# Recognition of ThiS by a minibinder

A phenylalanine stands on the last strand of the sulfur carrier protein ThiS from Nitrospiraceae, just ahead of a glycine-rich tail. With nearby aliphatic side chains and glutamates, it forms the target site for a 67-residue minibinder.

Target sequence: MHGRNTLAIAFLSIRMKIVVNGEHREAEEPLTVAQLLETLHLRSEQVAVEINLKILDRGEFLNWNLQDGDKVEILSFIGGGSPT

Starting binder: MLKLYPIKVTVKGKDYYHPTESPNPEAIMEIAIEMLLIKRDLRKGIKKNYAGKFKKQYEFLEKILKQ

Co-folded model of the target and the binder:
Amino acid sequence: MHGRNTLAIAFLSIRMKIVVNGEHREAEEPLTVAQLLETLHLRSEQVAVEINLKILDRGEFLNWNLQDGDKVEILSFIGGGSPT
Amino acid sequence: MLKLYPIKVTVKGKDYYHPTESPNPEAIMEIAIEMLLIKRDLRKGIKKNYAGKFKKQYEFLEKILKQ
């Protein structure tokens, strides 16, 4: 009696393909802009983000869900804080 | 007092750094947003005569996007 009672929940990972600064990337849904920035090691205070030709406000980063086919442009500034 | 805060722009996998002068990080963010708008215009083939405030940013972006 071999009951292979597998609770392997086959998560059908929905993979999306996005373009970030002209480079293709794959990611699993859901992915927010804030999570993308963390993956890129970028601080939300130091970036400007455009998605599909729309500039996003920083207040939207946490709740903006990226979608398959999204084209993302990110500019970041370097340094910060006091000039020492 | 104005300071240099490089703004990183990535085009086709290459990083370019624009030496942006600004008194503080909040002012840098405003410049970065304008650079996104300029980059958008240039990608659409829209060319404007940017005299004055953002001329340096326009010239920088035009140069790297032509590469």

All structures and outcomes here are computed, not measured, with each mutation judged by its predicted interface.

The binder's first strand pairs with target S76 and I78, on either side of that phenylalanine, F77. Its first helix runs from F77 across target L75 and I55 to E50 and E73. Each mutant is compared with the template, meaning the best design so far.

## K44->L

Binder K44, on the helix, only grazes target L53. Following K44->L, the target is predicted to be bound better than by the starting template.

The leucine makes no consistent target contact in this mutant, so the contacts do not explain the gain. L44 is carried forward.

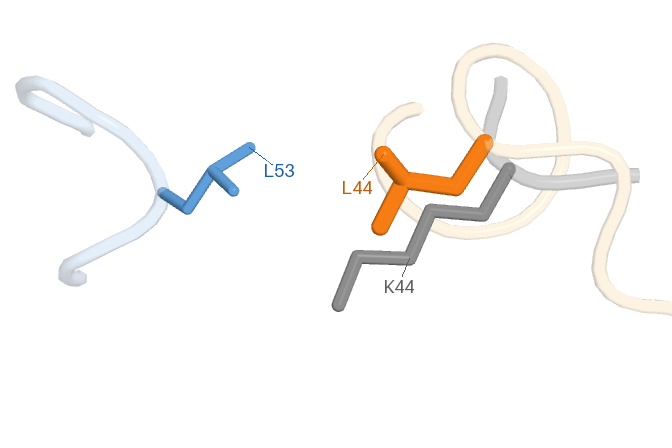
K44->L beside target L53, with the old side chain in gray, the new one in orange and target residues in blue. In every panel, a dashed line is a polar contact in that particular model; only those that persist from model to model count as bonds in the text.

## A32->V/L37->K

In the binder's helix, A32 brushes target A48 and L75, while L37 rests on I55. Once A32->V/L37->K is introduced, the modelled interaction strengthens.

V32 sits against target L75, S76 and F77, and K37 still meets I55. The larger valine plausibly fills hydrophobic space that alanine leaves open, although neither mutation is tested alone. Both enter the template.

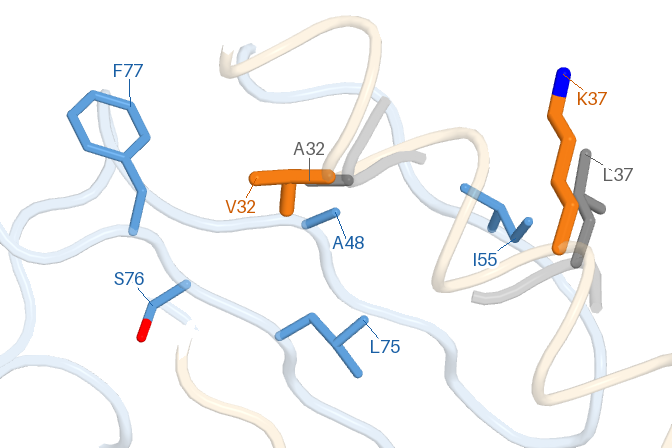
A32->V/L37->K with target A48, I55, L75, S76 and F77.

## K3->T/M29->Y

Binder K3, on the first strand, has no regular target partner, whereas helix residue M29 touches target Q46, V47 and F77. Between this mutant and the template, predicted binding is about tied.

T3 also stays clear of the target, and Y29 lies against target R58 instead of the methionine's partners. One contact may compensate for the others. The template is unchanged.

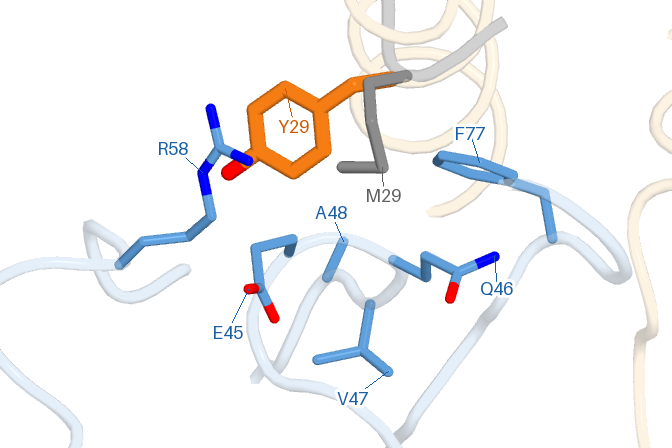
M29->Y among target Q46, V47, R58 and F77.

## P6->E/R40->K

Binder P6 pairs its backbone with target I78 and leans against it. On the helix, R40 touches target E50, L53 and I55 and hydrogen-bonds to the L53 backbone. According to the structural model, P6->E/R40->K increases binding.

E6 retains the proline's contacts, while K40 keeps only those with L53. The binder's N-terminus now engages the target's tail, with M1 against P83 and L2 hydrogen-bonded to T84. This longer pairing may account for the gain, which this mutant cannot assign to either mutation. Both are carried forward.

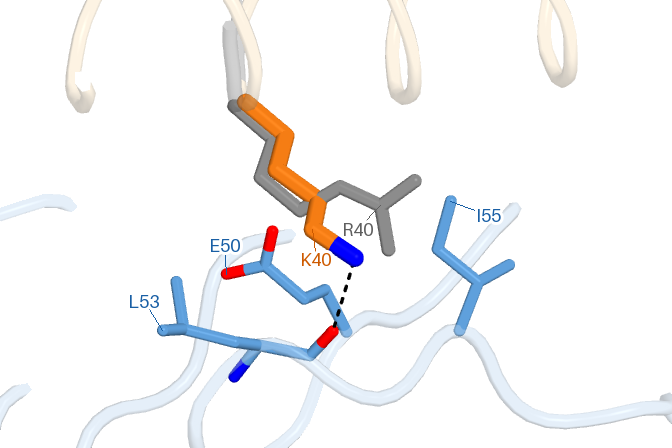
R40->K with target E50, L53 and I55.

## E6->Q

Binder E6 lies against target I78, with their backbones hydrogen-bonded. Following E6->Q, the target is expected to be bound less well than by the template.

Q6 keeps the backbone bond but not the packing, and binder M1 and L2 release the target's tail. The two side chains are similar in size, so charge may matter, although no salt bridge accounts for it. E6 stays.

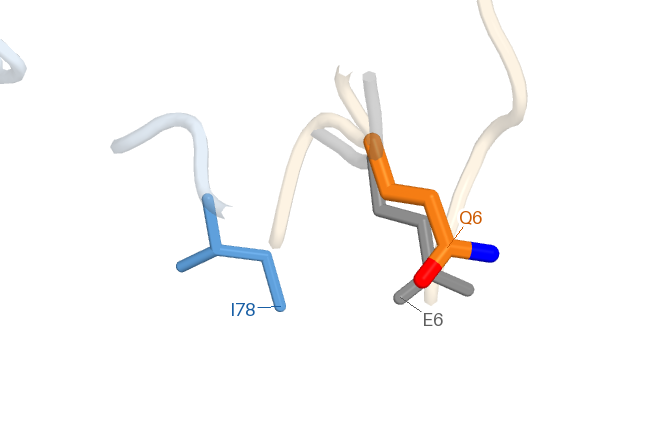
E6->Q beside target I78.

## K37->I

Binder K37 reaches from the helix to target I55. Once K37->I is introduced, the predicted interaction persists essentially unaltered.

I37 touches I55 too, as leucine does in the starting design. An aliphatic stretch seems sufficient here, whether or not it ends in a charge. The template keeps K37.

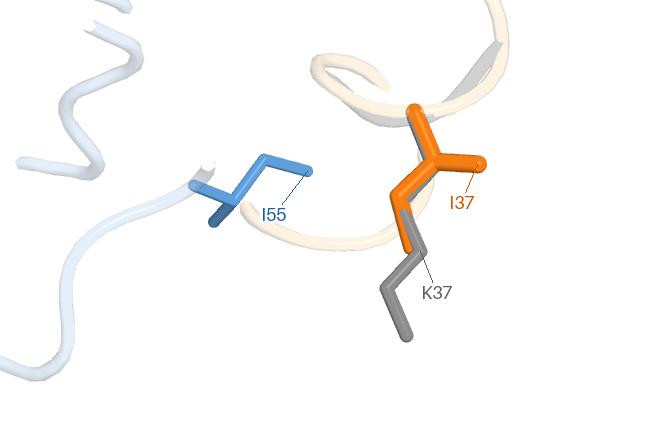
K37->I beside target I55.

## K3->R/K8->T

On the template's first strand, K3 touches target G80, and K8 pairs its backbone with S76. Setting K3->R/K8->T against the template gives roughly a tie in computed binding.

R3 and T8 preserve those contacts, although binder E6 eases off the I78 side chain. A backbone bond can plausibly survive a change to strand-friendly threonine, and arginine conserves the charge at position 3. Neither is adopted.

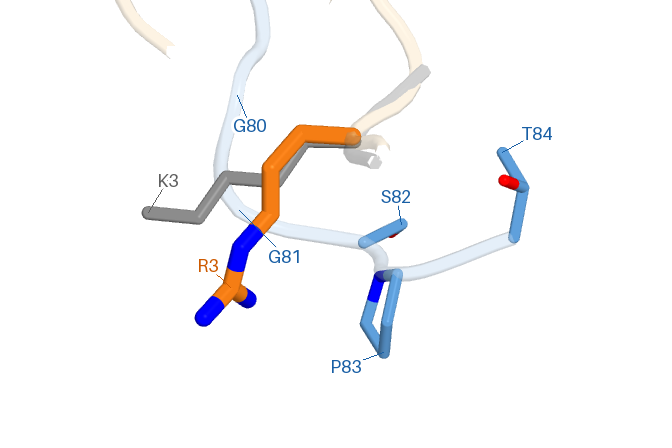
K3->R alongside the target's tail, G80 to T84.

## I33->A/R43->F

In the binder's helix, I33 skims target A48, while R43 forms a salt bridge with E50 and touches E73. According to the structural model, I33->A/R43->F greatly decreases binding.

The mutant cannot be placed reliably on the target, so its contacts are unknown. Removing a positive charge beside the glutamates is a likely cause, but the smaller side chain at position 33 may contribute. The template stands.

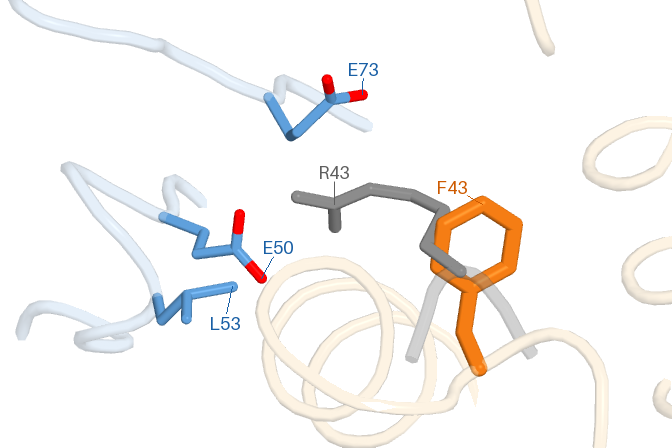
R43->F laid onto the template's pose, with target E50, L53 and E73.

## A27->E

Binder A27 sits early in the helix and has no lasting contact with the target. Following A27->E, the target is predicted to be held more weakly than by the template.

E27 finds no partner either, yet binder M1 and L2 lose the target's tail. Local contacts do not explain this, and the effect may pass through the binder's own fold. A27 is retained.

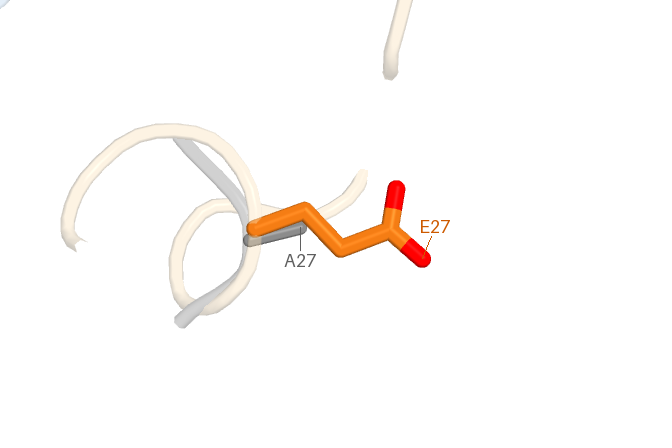
A27->E, with no target residue close enough to be drawn.

## M1->F/K3->T

At the binder's N-terminus, M1 rests on target P83 and K3 on G80. Once M1->F/K3->T is introduced, the computed interaction weakens.

T3 still touches G80, but F1 has no settled partner, and binder L2 loses its bonds to target T84. The rigid ring may fit against P83 less readily than flexible methionine does, though its effect is not isolated. Both mutations are dropped.

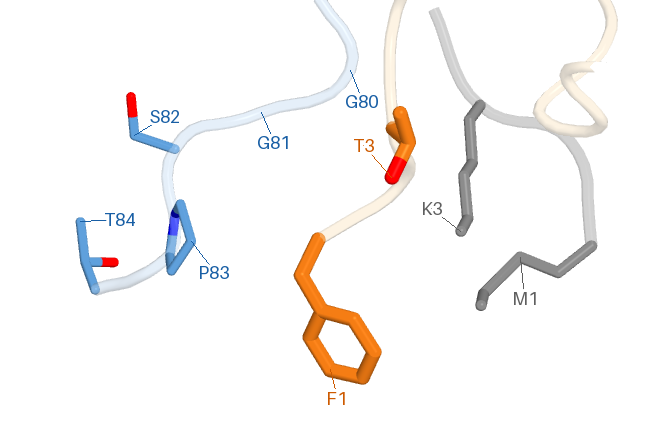
M1->F/K3->T alongside target G80 to T84.

## E6->K/K37->E

Binder E6 pairs with and leans on target I78, and K37 touches I55. Between these charge reversals and the template, the predicted advantage goes to the template, which is kept.

E37 still meets I55. K6 retains only the backbone bond, and binder M1 and L2 leave the tail. The resemblance to E6->Q points toward position 6, without excluding a cost from E37.

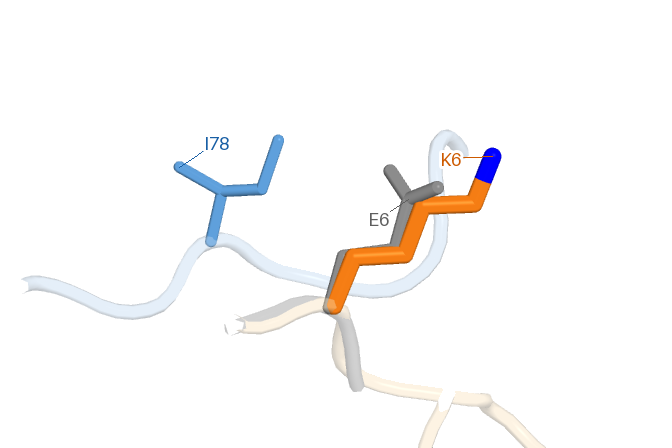
E6->K beside target I78.

## E6->K/R43->E

Binder E6 adjoins target I78, while R43 bridges to E50 and lies against E73. According to the structural model, E6->K/R43->E sharply decreases binding.

Here K6 keeps both bonding and packing with I78. E43, however, gives up the salt bridge and brings a negative charge close to target E73. Since the other mutant containing E6->K suffers less, the reversal at position 43 probably adds much of the penalty. Neither mutation is kept.

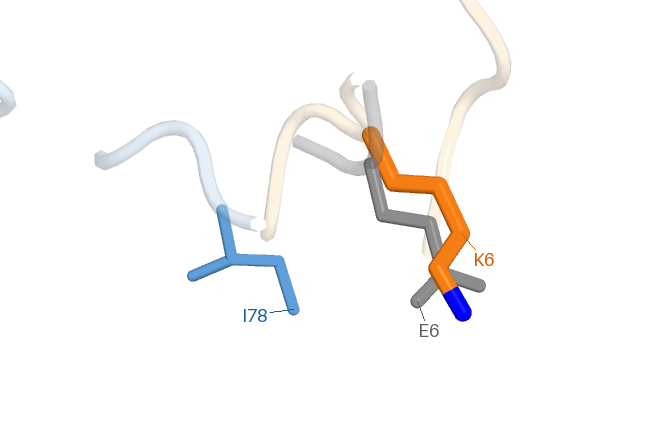
E6->K, from the E6->K/R43->E mutant, with target I78.

## L4->Y/K39->I

Binder L4 makes backbone hydrogen bonds with target G80 and S82, and helix residue K39 forms a salt bridge with E73. Following L4->Y/K39->I, the target is expected to be bound far less well than by the template.

Y4 only brushes target G79 and G80, and binder M1 and L2 detach. I39 touches target L75 but cannot pair with a charge. Strand pairing and a salt bridge vanish together, so either loss could dominate. The template remains.

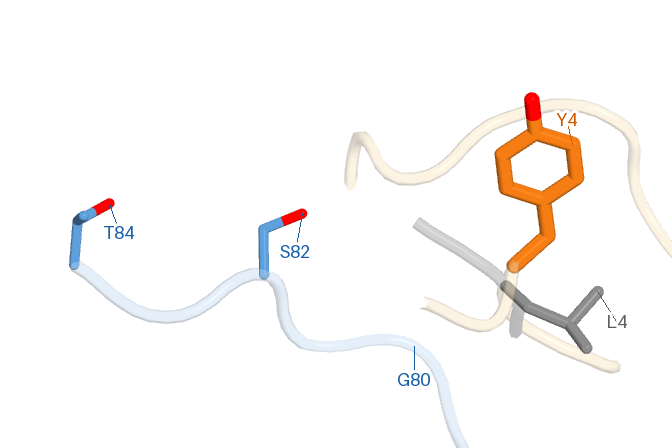
L4->Y with target G80, S82 and T84.

## Y5->F/K40->L

Binder Y5 covers target F77, G79 and G80, while K40 touches L53 and hydrogen-bonds to its backbone. Once Y5->F/K40->L is introduced, the modelled interaction stays about the same.

F5 covers the same residues, and L40 meets L53 without the hydrogen bond. Packing thus appears to matter more at these positions than the hydroxyl or the amine. The template keeps Y5 and K40.

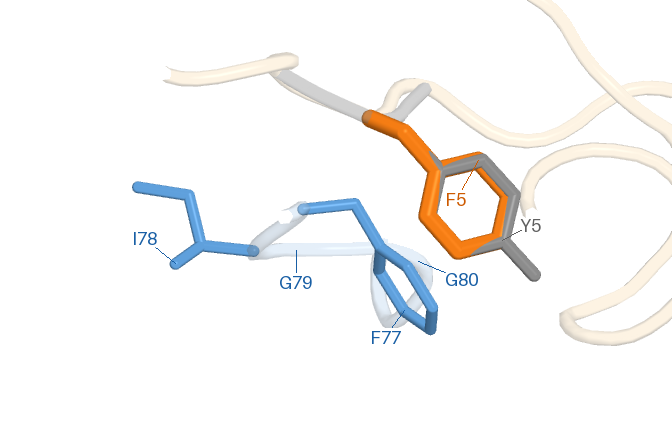
Y5->F with target F77, I78, G79 and G80.

## E6->P

This mutation restores the starting residue where binder E6 pairs with and touches target I78. In predicted binding, E6->P versus the template comes out in the template's favor.

P6 preserves the I78 contacts, but binder M1 and L2 lose the tail. Because K40 is present in both designs, the comparison isolates a benefit of glutamate over proline. Proline's constrained backbone may hinder the longer pairing, though that cannot explain the glutamine result. E6 stays.

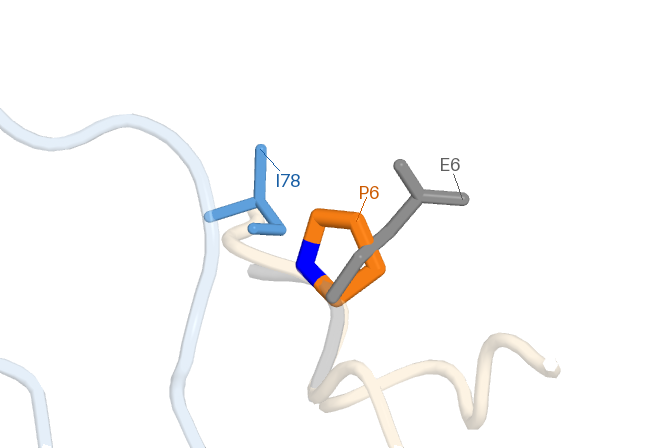
E6->P beside target I78.

## G13->K

Binder G13, in the loop after the first strand, lightly touches target N21 and E23. According to the structural model, G13->K decreases binding.

K13 merely grazes E23, and the distant contacts of binder M1 and L2 disappear. Glycine may permit a turn that helps position the strand, but the local contacts give no clear answer. G13 is retained.

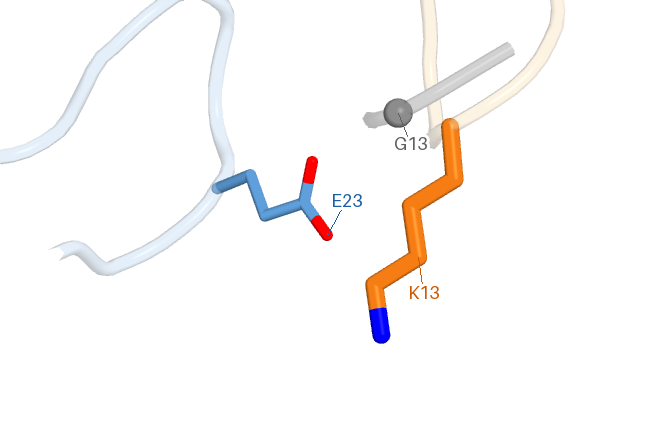
G13->K near target E23.

## E6->L/L36->R

Binder E6 lies along target I78, and helix residue L36 nestles among A48, V49, E50, I55 and L75. Following E6->L/L36->R, the target is predicted to be bound much more weakly than by the template.

L6 keeps the I78 contacts, and R36 touches the leucine's partners except V49. Burying a charged group among mostly nonpolar residues is the likely cost, although a contribution from L6 cannot be excluded. Neither is adopted.

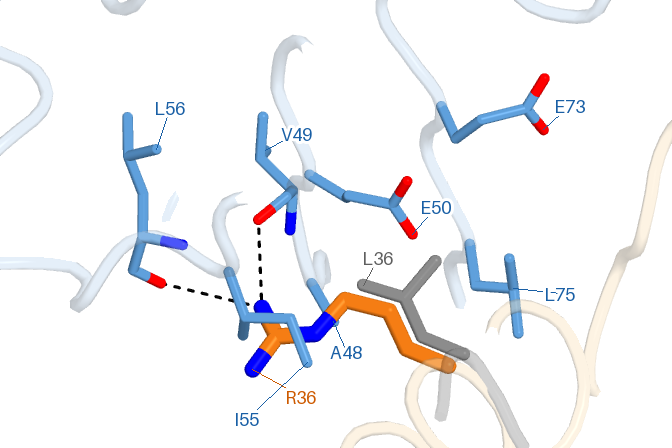
L36->R among target A48, V49, E50, I55 and L75.

## The highest-ranked design

The best design of the series carries P6->E/A32->V/L37->K/R40->K/K44->L. It is predicted to bind far better than the start, with a confidently modelled interface in which binder L44 does reach target L53.

Final binder: MLKLYEIKVTVKGKDYYHPTESPNPEAIMEIVIEMLKIKKDLRLGIKKNYAGKFKKQYEFLEKILKQ

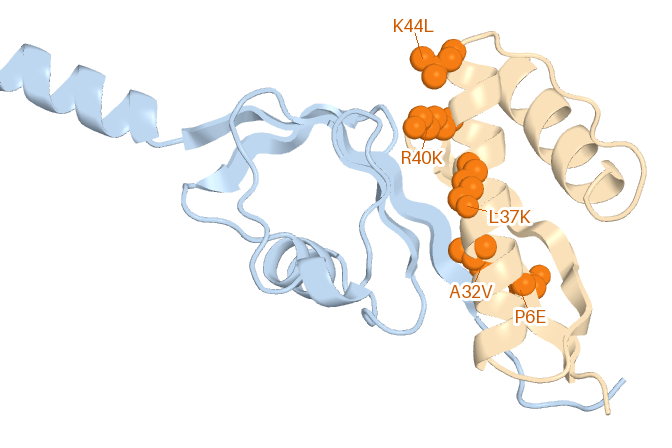
The whole final complex, with the target in pale blue, the binder in pale orange and side chains that differ from the start as orange spheres.

## What ThiS wants from a binder

The predictions favor a binder strand that pairs with target S76 and I78 and continues along the tail to T84. The best version has M1, L4, an aromatic ring at position 5 and glutamate at 6. Its outermost contacts appear fragile, since they disappear in many weaker mutants, including those that replace distant G13 or A27.

On the helix, the predictions favor nonpolar side chains over the target's hydrophobic patch, with valine at 32 against L75 and F77 and leucine at 36 among A48, I55 and L75. They also favor positive residues at 39 and 43, facing target E73 and E50. These preferences rest on double mutants and are correspondingly less certain. Positions 37 and 40 accept either lysine or an aliphatic residue, and leucine outranks lysine at 44.

The changes to avoid, on this computed evidence, are a buried charge at 36, an acidic or aromatic residue at 43, and mutations that shorten the pairing with the target's tail.